# Editing an antibody Fv against a HicB family antitoxin

The target is a type II toxin-antitoxin system HicB family antitoxin from a Chloroflexota bacterium, possibly just one domain of it: MNPQHYSMLIQWDDEDNIYIVSIPELKLKTHGKTYDEAVKNALEVIELWLEVATSDGRPIPPPQKYVA

The starting Fv, heavy and light variable domains: VH: EVQLVQSGAEVKKPGSSVKVSCKASGGSFSNYFINWVRQAPGQGLEWMGGIDPFFGTTNYAQKFQGRVTITADESTSTAYMELSSLRSEDTAVYFCARGSPSGIFGLDIWGQGTMVTVSS VL: QSVLTQPPSASGTPGLRVTISCSGSSSNIGRYLINWYQHLPGTAPKLLIHSNSSRPSGVPDRFSGSKSGTSASLAISGLQSEDEADYYCAAWYITSGSWVFGGGTKLTVL

Computed backbone of the complex, before any changes:
Amino acid sequence: MNPQHYSMLIQWDDEDNIYIVSIPELKLKTHGKTYDEAVKNALEVIELWLEVATSDGRPIPPPQKYVA
Amino acid sequence: EVQLVQSGAEVKKPGSSVKVSCKASGGSFSNYFINWVRQAPGQGLEWMGGIDPFFGTTNYAQKFQGRVTITADESTSTAYMELSSLRSEDTAVYFCARGSPSGIFGLDIWGQGTMVTVSS
Amino acid sequence: QSVLTQPPSASGTPGLRVTISCSGSSSNIGRYLINWYQHLPGTAPKLLIHSNSSRPSGVPDRFSGSKSGTSASLAISGLQSEDEADYYCAAWYITSGSWVFGGGTKLTVL
């Protein structure tokens, strides 16, 4: 699985002054103080999730496909 | 500044239930996981379970499955842990702790702890 | 069911370095991110290290974490009397969202 194929919803949170990244296929969240940091952290957590799931033989949800 | 403030100490009889509250202030509530960790006298820290208010999911340590219920009320920024069928070995300090939006940043903010004593 | 094993006690001399170990298996330490927590009885635990070796803001750089194979370590350099506390390693299981804590190490500063 390519980590960069998973969906990211990136939203600004005024309460904490951070960017929240949600990854719905894997039910993961992360954050960053900048947009770039948030995306970098999201890719790291996806990669870790996939590595652990593969090692454990867990089902891996496929990335959502774009539909025009 | 983010704080977690827990409800006060409780004394309970065996077979009853206890519900401990954990109120968050100074930051967003639904962005973070709320976890419950206890420490019985002379023992180490023990994770009981947690809730992700954003995805609406809970998970529980197998040891507590069926006895623990963790809930969240976003309107009051408060999480709750209810433990039923109490036994004397459930005497412990119960902590709530915040996990950052991803667990890779650990449990960074902890409540002050709630002493629960189970005695007849 | 994975167990993280810590020595029940450790001691160190002021100004010197002490290391606290956390032993596990390839199915926990070898696979998951390791955290370290400081706990002074009567207070709330404090996060010292997350992601094997990262310090959150406000944690002095004399605290360091490392992981190798099935073992993790917390090192404290320049040991101070206020470092006398209980120390816990913990693993976060990203796919289940579960936490497992080690048994804890009581550090005495002599």

The site had an acidic stretch at target D13 to D16, a strand running from K27 to H31, and a helix presenting L48, W49, V52 and D56. The heavy chain started on the acidic stretch and the strand, the light chain mostly on the helix.

Every structure and outcome here was computed, and none was measured in an assay. Numbering is sequential along each chain, with no antibody scheme applied. Binder residues are marked heavy or light, and "the parent" means the best design going into a step.

## Step 1: heavy S28->W

The heavy S28->W variant was predicted to be a weaker binder than the parent. In CDR-H1, the serine had hydrogen-bonded to target D16, including through the backbone. With tryptophan, the complex could not be modelled reliably, so there were no new contacts to read. A bulky ring may suit this acidic patch poorly. The serine stayed.

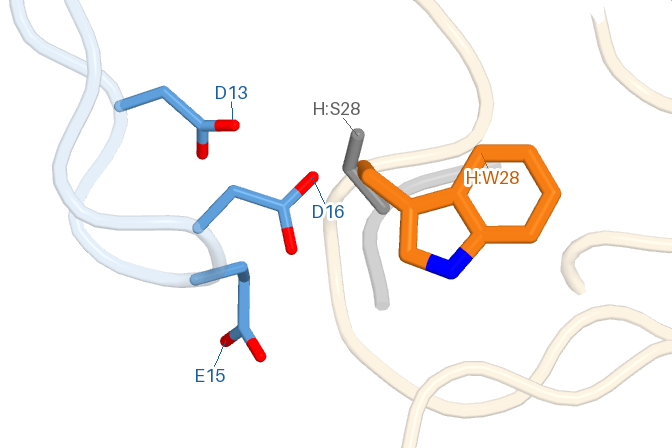
Heavy S28->W near target D13, E15 and D16, with the old side chain gray, the new one orange and target residues blue. Only one of the repeated predictions is pictured each time, with dashes for its possible hydrogen bonds; some don't hold up in repeat predictions, and the text doesn't count them.

## Step 2: heavy S28->R

Heavy S28->R made the binder superior to the parent in predicted binding. Arginine kept the backbone hydrogen bond to target D16, lay against D13 and E15, and formed salt bridges with D13 and D14. Heavy N31 also picked up a hydrogen bond to target D16. A long, positive side chain is a natural partner for clustered carboxylates, which likely explains the gain. This became the parent.

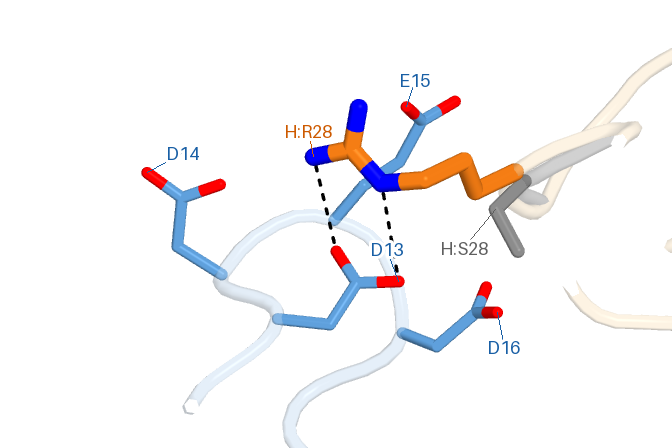
Heavy S28->R beside target D13, D14, E15 and D16.

## Step 3: light G97->F

The binder with light G97->F was expected to outbind the parent. This CDR-L3 glycine had made no lasting contact, whereas phenylalanine reached target K27 and L28. Heavy F55 and T57 also gained contacts with target P24 and K27 respectively, though heavy S30 lost its backbone hydrogen bond to target K29. The ring probably helped by covering unused greasy surface, including the lysine's hydrocarbon stem. The edit was carried forward.

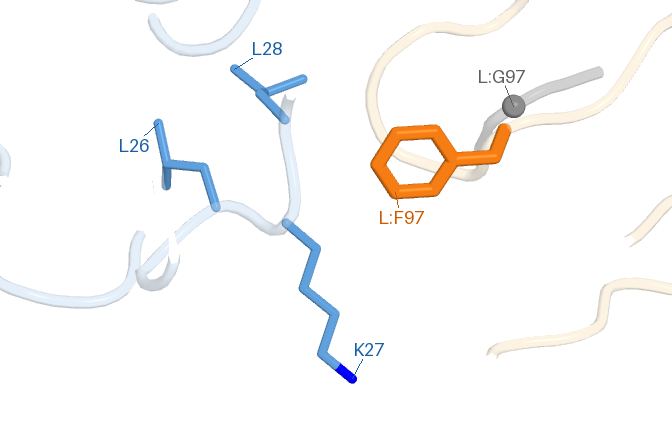
Light G97->F beside target L26, K27 and L28.

## Step 4: light I94->P

Modelled binding after light I94->P was worse than the parent's. The CDR-L3 isoleucine had bridged target L28 on the strand and L48, W49 and V52 on the helix. Proline held the helix but lost L28, and heavy F54 and P101 gave up some contacts too. Its shorter reach and constrained backbone probably fitted this hydrophobic patch less well. Isoleucine stayed.

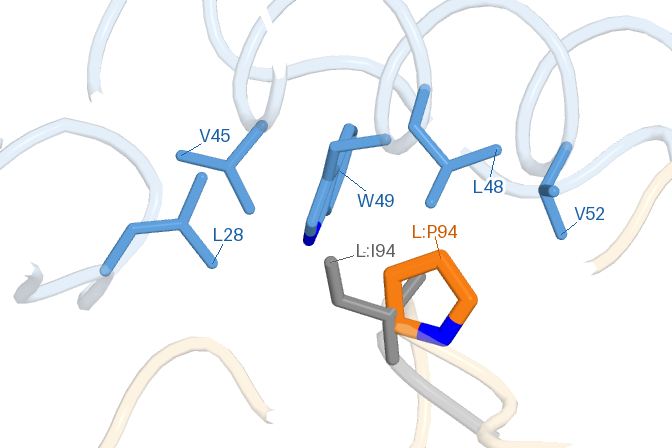
Light I94->P among target L28, V45, L48, W49 and V52.

## Step 5: heavy F54->I / light T95->S

The heavy F54->I / light T95->S variant was dropped, with far worse predicted binding. In CDR-H2, heavy F54 had rested on target S22 and K29, while light T95 in CDR-L3 had touched target W49, V52, A53 and R58. No trustworthy arrangement of the complex emerged for the variant. Both edits removed nonpolar surface, but the blame could not be divided between them.

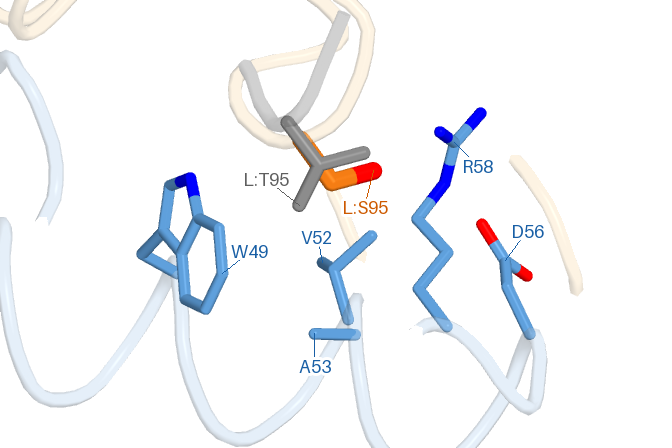
Light T95->S near target W49, V52, A53, D56 and R58.

## Step 6: heavy R28->K

Set against the parent, the heavy R28->K variant was predicted to be a far weaker binder. Lysine still touched target D13, but the salt bridges, the E15 contact and the backbone hydrogen bond to D16 all went. Positive charge alone was apparently not enough. Arginine's broad guanidinium group can engage neighbouring carboxylates in ways that lysine's single amine cannot easily copy. Arginine was retained.

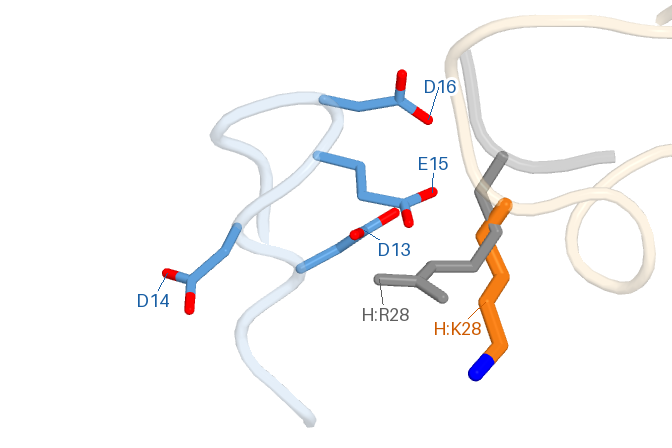
Heavy R28->K beside target D13, D14, E15 and D16.

## Step 7: light Y32->E

Light Y32->E left the binder inferior to the parent in computed binding. The CDR-L1 tyrosine had leaned on target V52 and hydrogen-bonded to D56. Glutamate kept only the V52 contact, and the salt bridge from heavy D52 to target K29 also disappeared. Putting a negative charge near target D56 was a plausible cause. The edit was discarded.

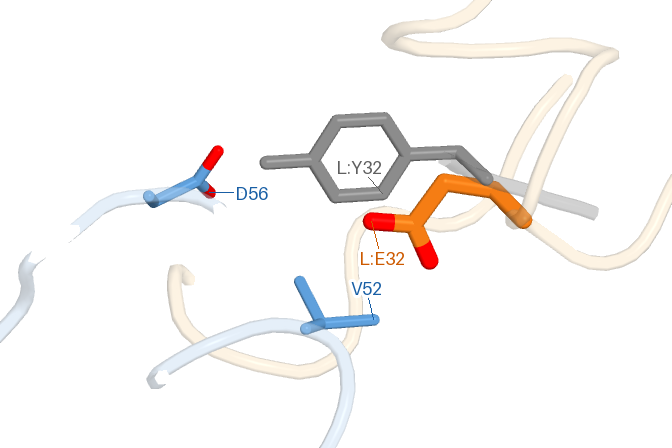
Light Y32->E near target V52 and D56.

## Step 8: light T95->G

The binder with light T95->G was predicted to underperform the parent. Threonine had nestled against target W49, V52, A53 and R58, while glycine only grazed V52 and R58. The heavy D52 salt bridge to target K29 was lost here too. This end of the helix seemed to need a side chain to cover it, and glycine may also have loosened the loop. Threonine stayed.

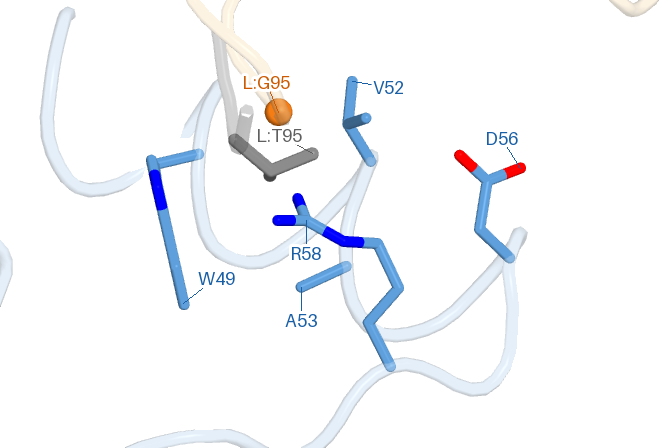
Light T95->G near target W49, V52, A53, D56 and R58.

## Step 9: heavy F105->Y

Predicted binding after heavy F105->Y was better than the parent's. This CDR-H3 phenylalanine had touched target H31 in the starting design, but neither it nor the tyrosine made a steady contact in this comparison. The contacts therefore did not explain the gain. The variant became the parent.

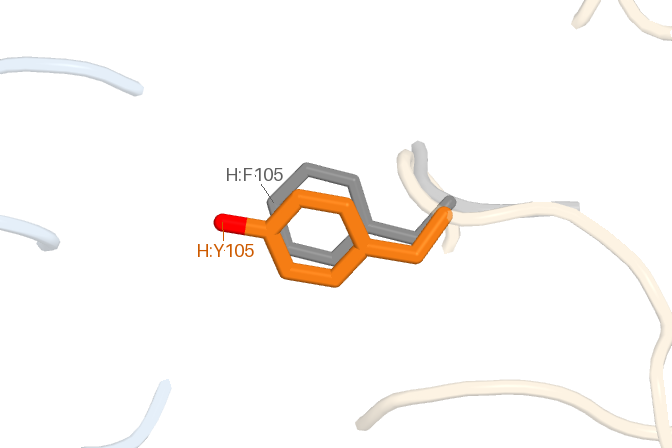
Heavy F105->Y, with no target residue close enough to be drawn.

## Step 10: heavy F54->Y

The heavy F54->Y variant brought no real gain or loss in predicted binding. Tyrosine sat against target S22 and K29 just as phenylalanine had. The ring presumably did the work, and the hydroxyl gained no hydrogen bond to the target. The parent was unchanged.

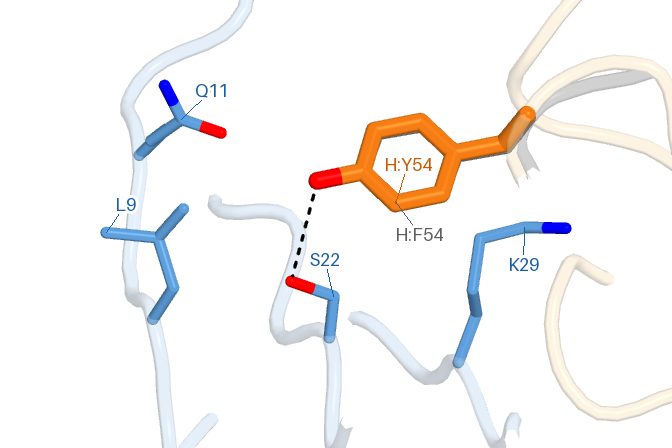
Heavy F54->Y near target L9, Q11, S22 and K29.

## Step 11: light T95->Y

The light T95->Y variant was modelled as a roughly equivalent binder to the parent. Tyrosine kept target W49, A53 and R58, gave up V52, and hydrogen-bonded to the backbone of P59. Light Y93 took over the contacts with target V52 and D56 from light Y32, and light R31 traded a hydrogen bond to target S55 for a salt bridge with D56. There was evidently room for a large ring, but the exchanges seemed to cancel out. Threonine stayed.

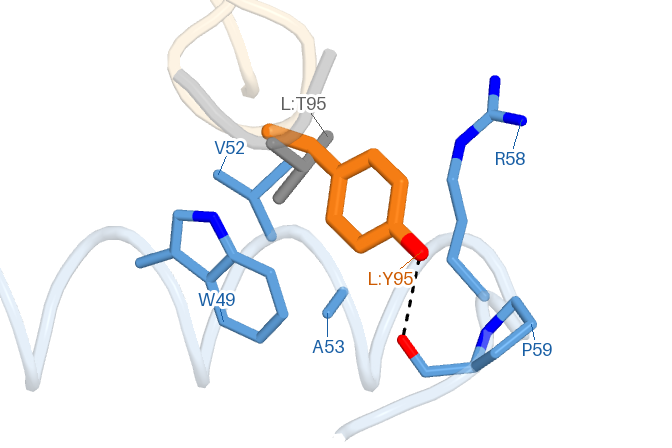
Light T95->Y beside target W49, V52, A53, R58 and P59.

## Step 12: heavy R28->P / heavy S30->L

Heavy R28->P / heavy S30->L made the binder far inferior to the parent in predicted binding. Proline touched target D13, E15 and D16, but without arginine's salt bridges or backbone hydrogen bond, and heavy N31 lost its bond to target D16. At heavy position 30, leucine only brushed target K29, as serine had. Step 6 makes the loss of arginine the likelier cause, though the leucine was never tested alone. Neither edit was kept.

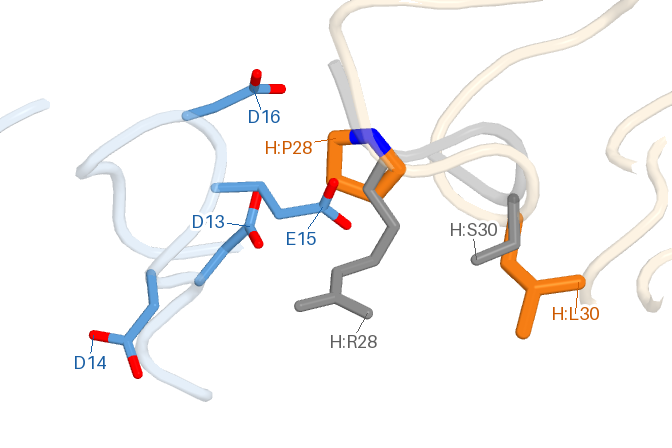
Heavy R28->P / heavy S30->L near target D13, D14, E15 and D16.

## Step 13: light Y32->G / light W92->Y

The binder with light Y32->G / light W92->Y was predicted to outbind the parent. Glycine gave up the tyrosine's contacts with target V52 and D56, and light position 92 in CDR-L3 had no steady target contact before or after. Meanwhile, light R31 gained a salt bridge with target D56, and light L33 settled against target L48.

Removing the ring may have let CDR-L1 sit differently, but neither edit can take the credit alone. The result did suggest that the trouble in step 7 was the glutamate itself more than the missing tyrosine. Both edits were carried forward.

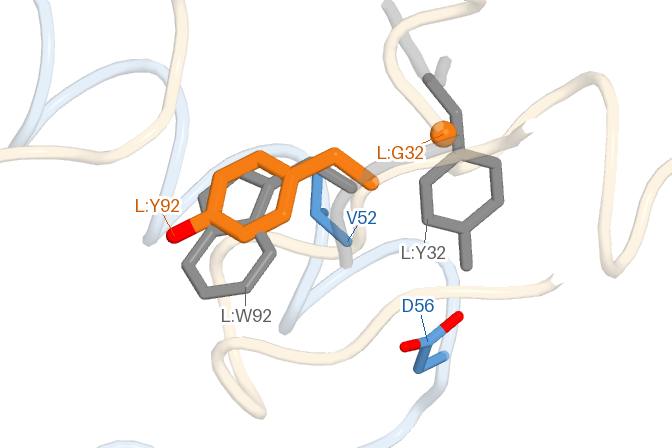
Light Y32->G / light W92->Y, with target V52 and D56.

## Step 14: heavy F54->Y

On the updated parent, heavy F54->Y left predicted binding about on par. Either ring again lay against target S22 and K29, so the light chain edits had apparently not changed this position's preference. Phenylalanine stayed.

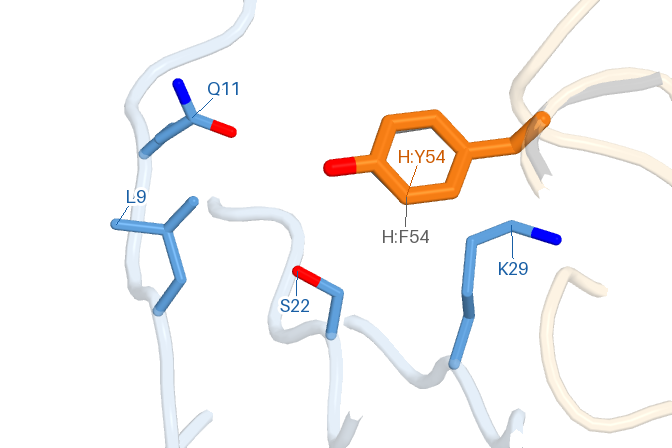
Heavy F54->Y alongside target L9, Q11, S22 and K29.

## Step 15: heavy S102->Y

The heavy S102->Y variant was dropped, as it was predicted to bind far worse. The CDR-H3 serine had touched target T30 and formed a backbone-to-backbone hydrogen bond with K29. Tyrosine contacted target L28, K29 and T30 but lost that bond. The heavy D52 salt bridge to target K29 and the heavy F54 contact with target S22 went as well. The ring probably pushed the loop out of its close fit with the strand.

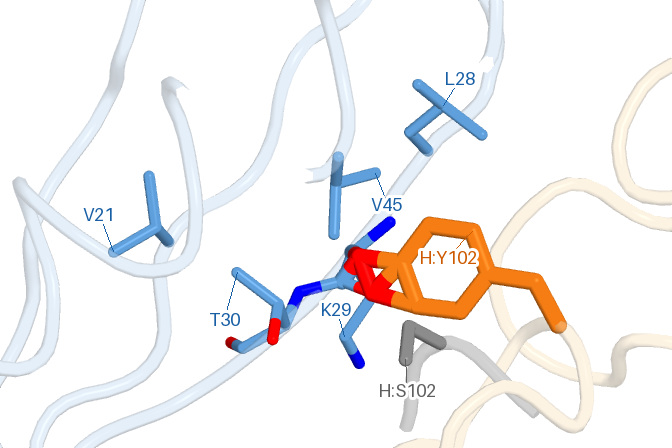
Heavy S102->Y among target V21, L28, K29, T30 and V45.

## Step 16: heavy Y32->S

The heavy Y32->S variant was predicted to be a weaker binder than the parent. This CDR-H1 tyrosine had hydrogen-bonded to target D16, whereas serine made no lasting contact. Serine also carries a hydroxyl, but was presumably too short to deliver it. Tyrosine stayed.

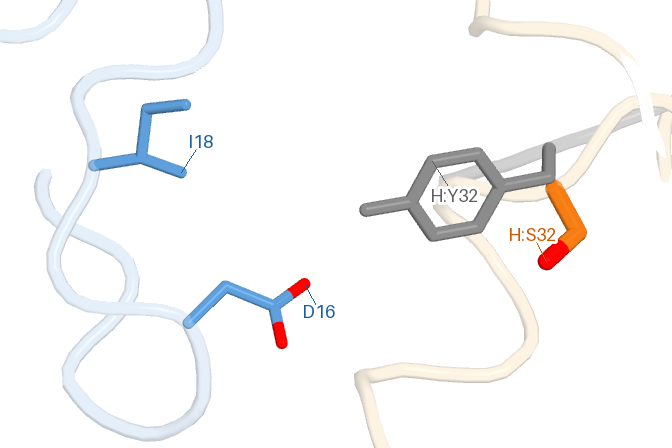
Heavy Y32->S near target D16 and I18.

## The resulting design

The best design came from step 13 and carried heavy S28->R / heavy F105->Y / light Y32->G / light W92->Y / light G97->F. It was predicted to bind far better than the start, with a confidently modelled interface.

Its sequence: VH: EVQLVQSGAEVKKPGSSVKVSCKASGGRFSNYFINWVRQAPGQGLEWMGGIDPFFGTTNYAQKFQGRVTITADESTSTAYMELSSLRSEDTAVYFCARGSPSGIYGLDIWGQGTMVTVSS VL: QSVLTQPPSASGTPGLRVTISCSGSSSNIGRGLINWYQHLPGTAPKLLIHSNSSRPSGVPDRFSGSKSGTSASLAISGLQSEDEADYYCAAYYITSFSWVFGGGTKLTVL

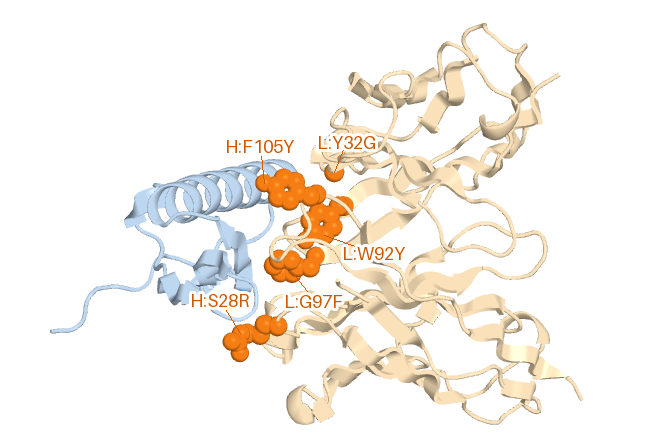
The whole final complex, with the target pale blue, the binder pale orange and side chains that differ from the start as orange spheres.

## What this target wants from a binder

At the target's acidic stretch, the predictions favor arginine specifically at heavy 28, supported by hydrogen bonds from heavy N31 and Y32. Along the strand, they favor a small residue at heavy 102 that preserves backbone pairing with target K29. That lysine was also held by the heavy D52 salt bridge and the rings at heavy 54 and 55, with phenylalanine and tyrosine about equal at heavy 54.

On the hydrophobic patch, they favor isoleucine at light 94 to span strand and helix, phenylalanine at light 97 against target L28, and threonine or tyrosine at light 95 to cover target W49. Light R31 complemented target D56. Tyrosine at heavy 105 is favored for unclear reasons, and light G32 with light Y92 is supported only as a pair.

The predictions argue against tryptophan or lysine at heavy 28, a bulky ring at heavy 102, a short side chain at heavy 32, an acid at light 32, proline at light 94 and glycine at light 95.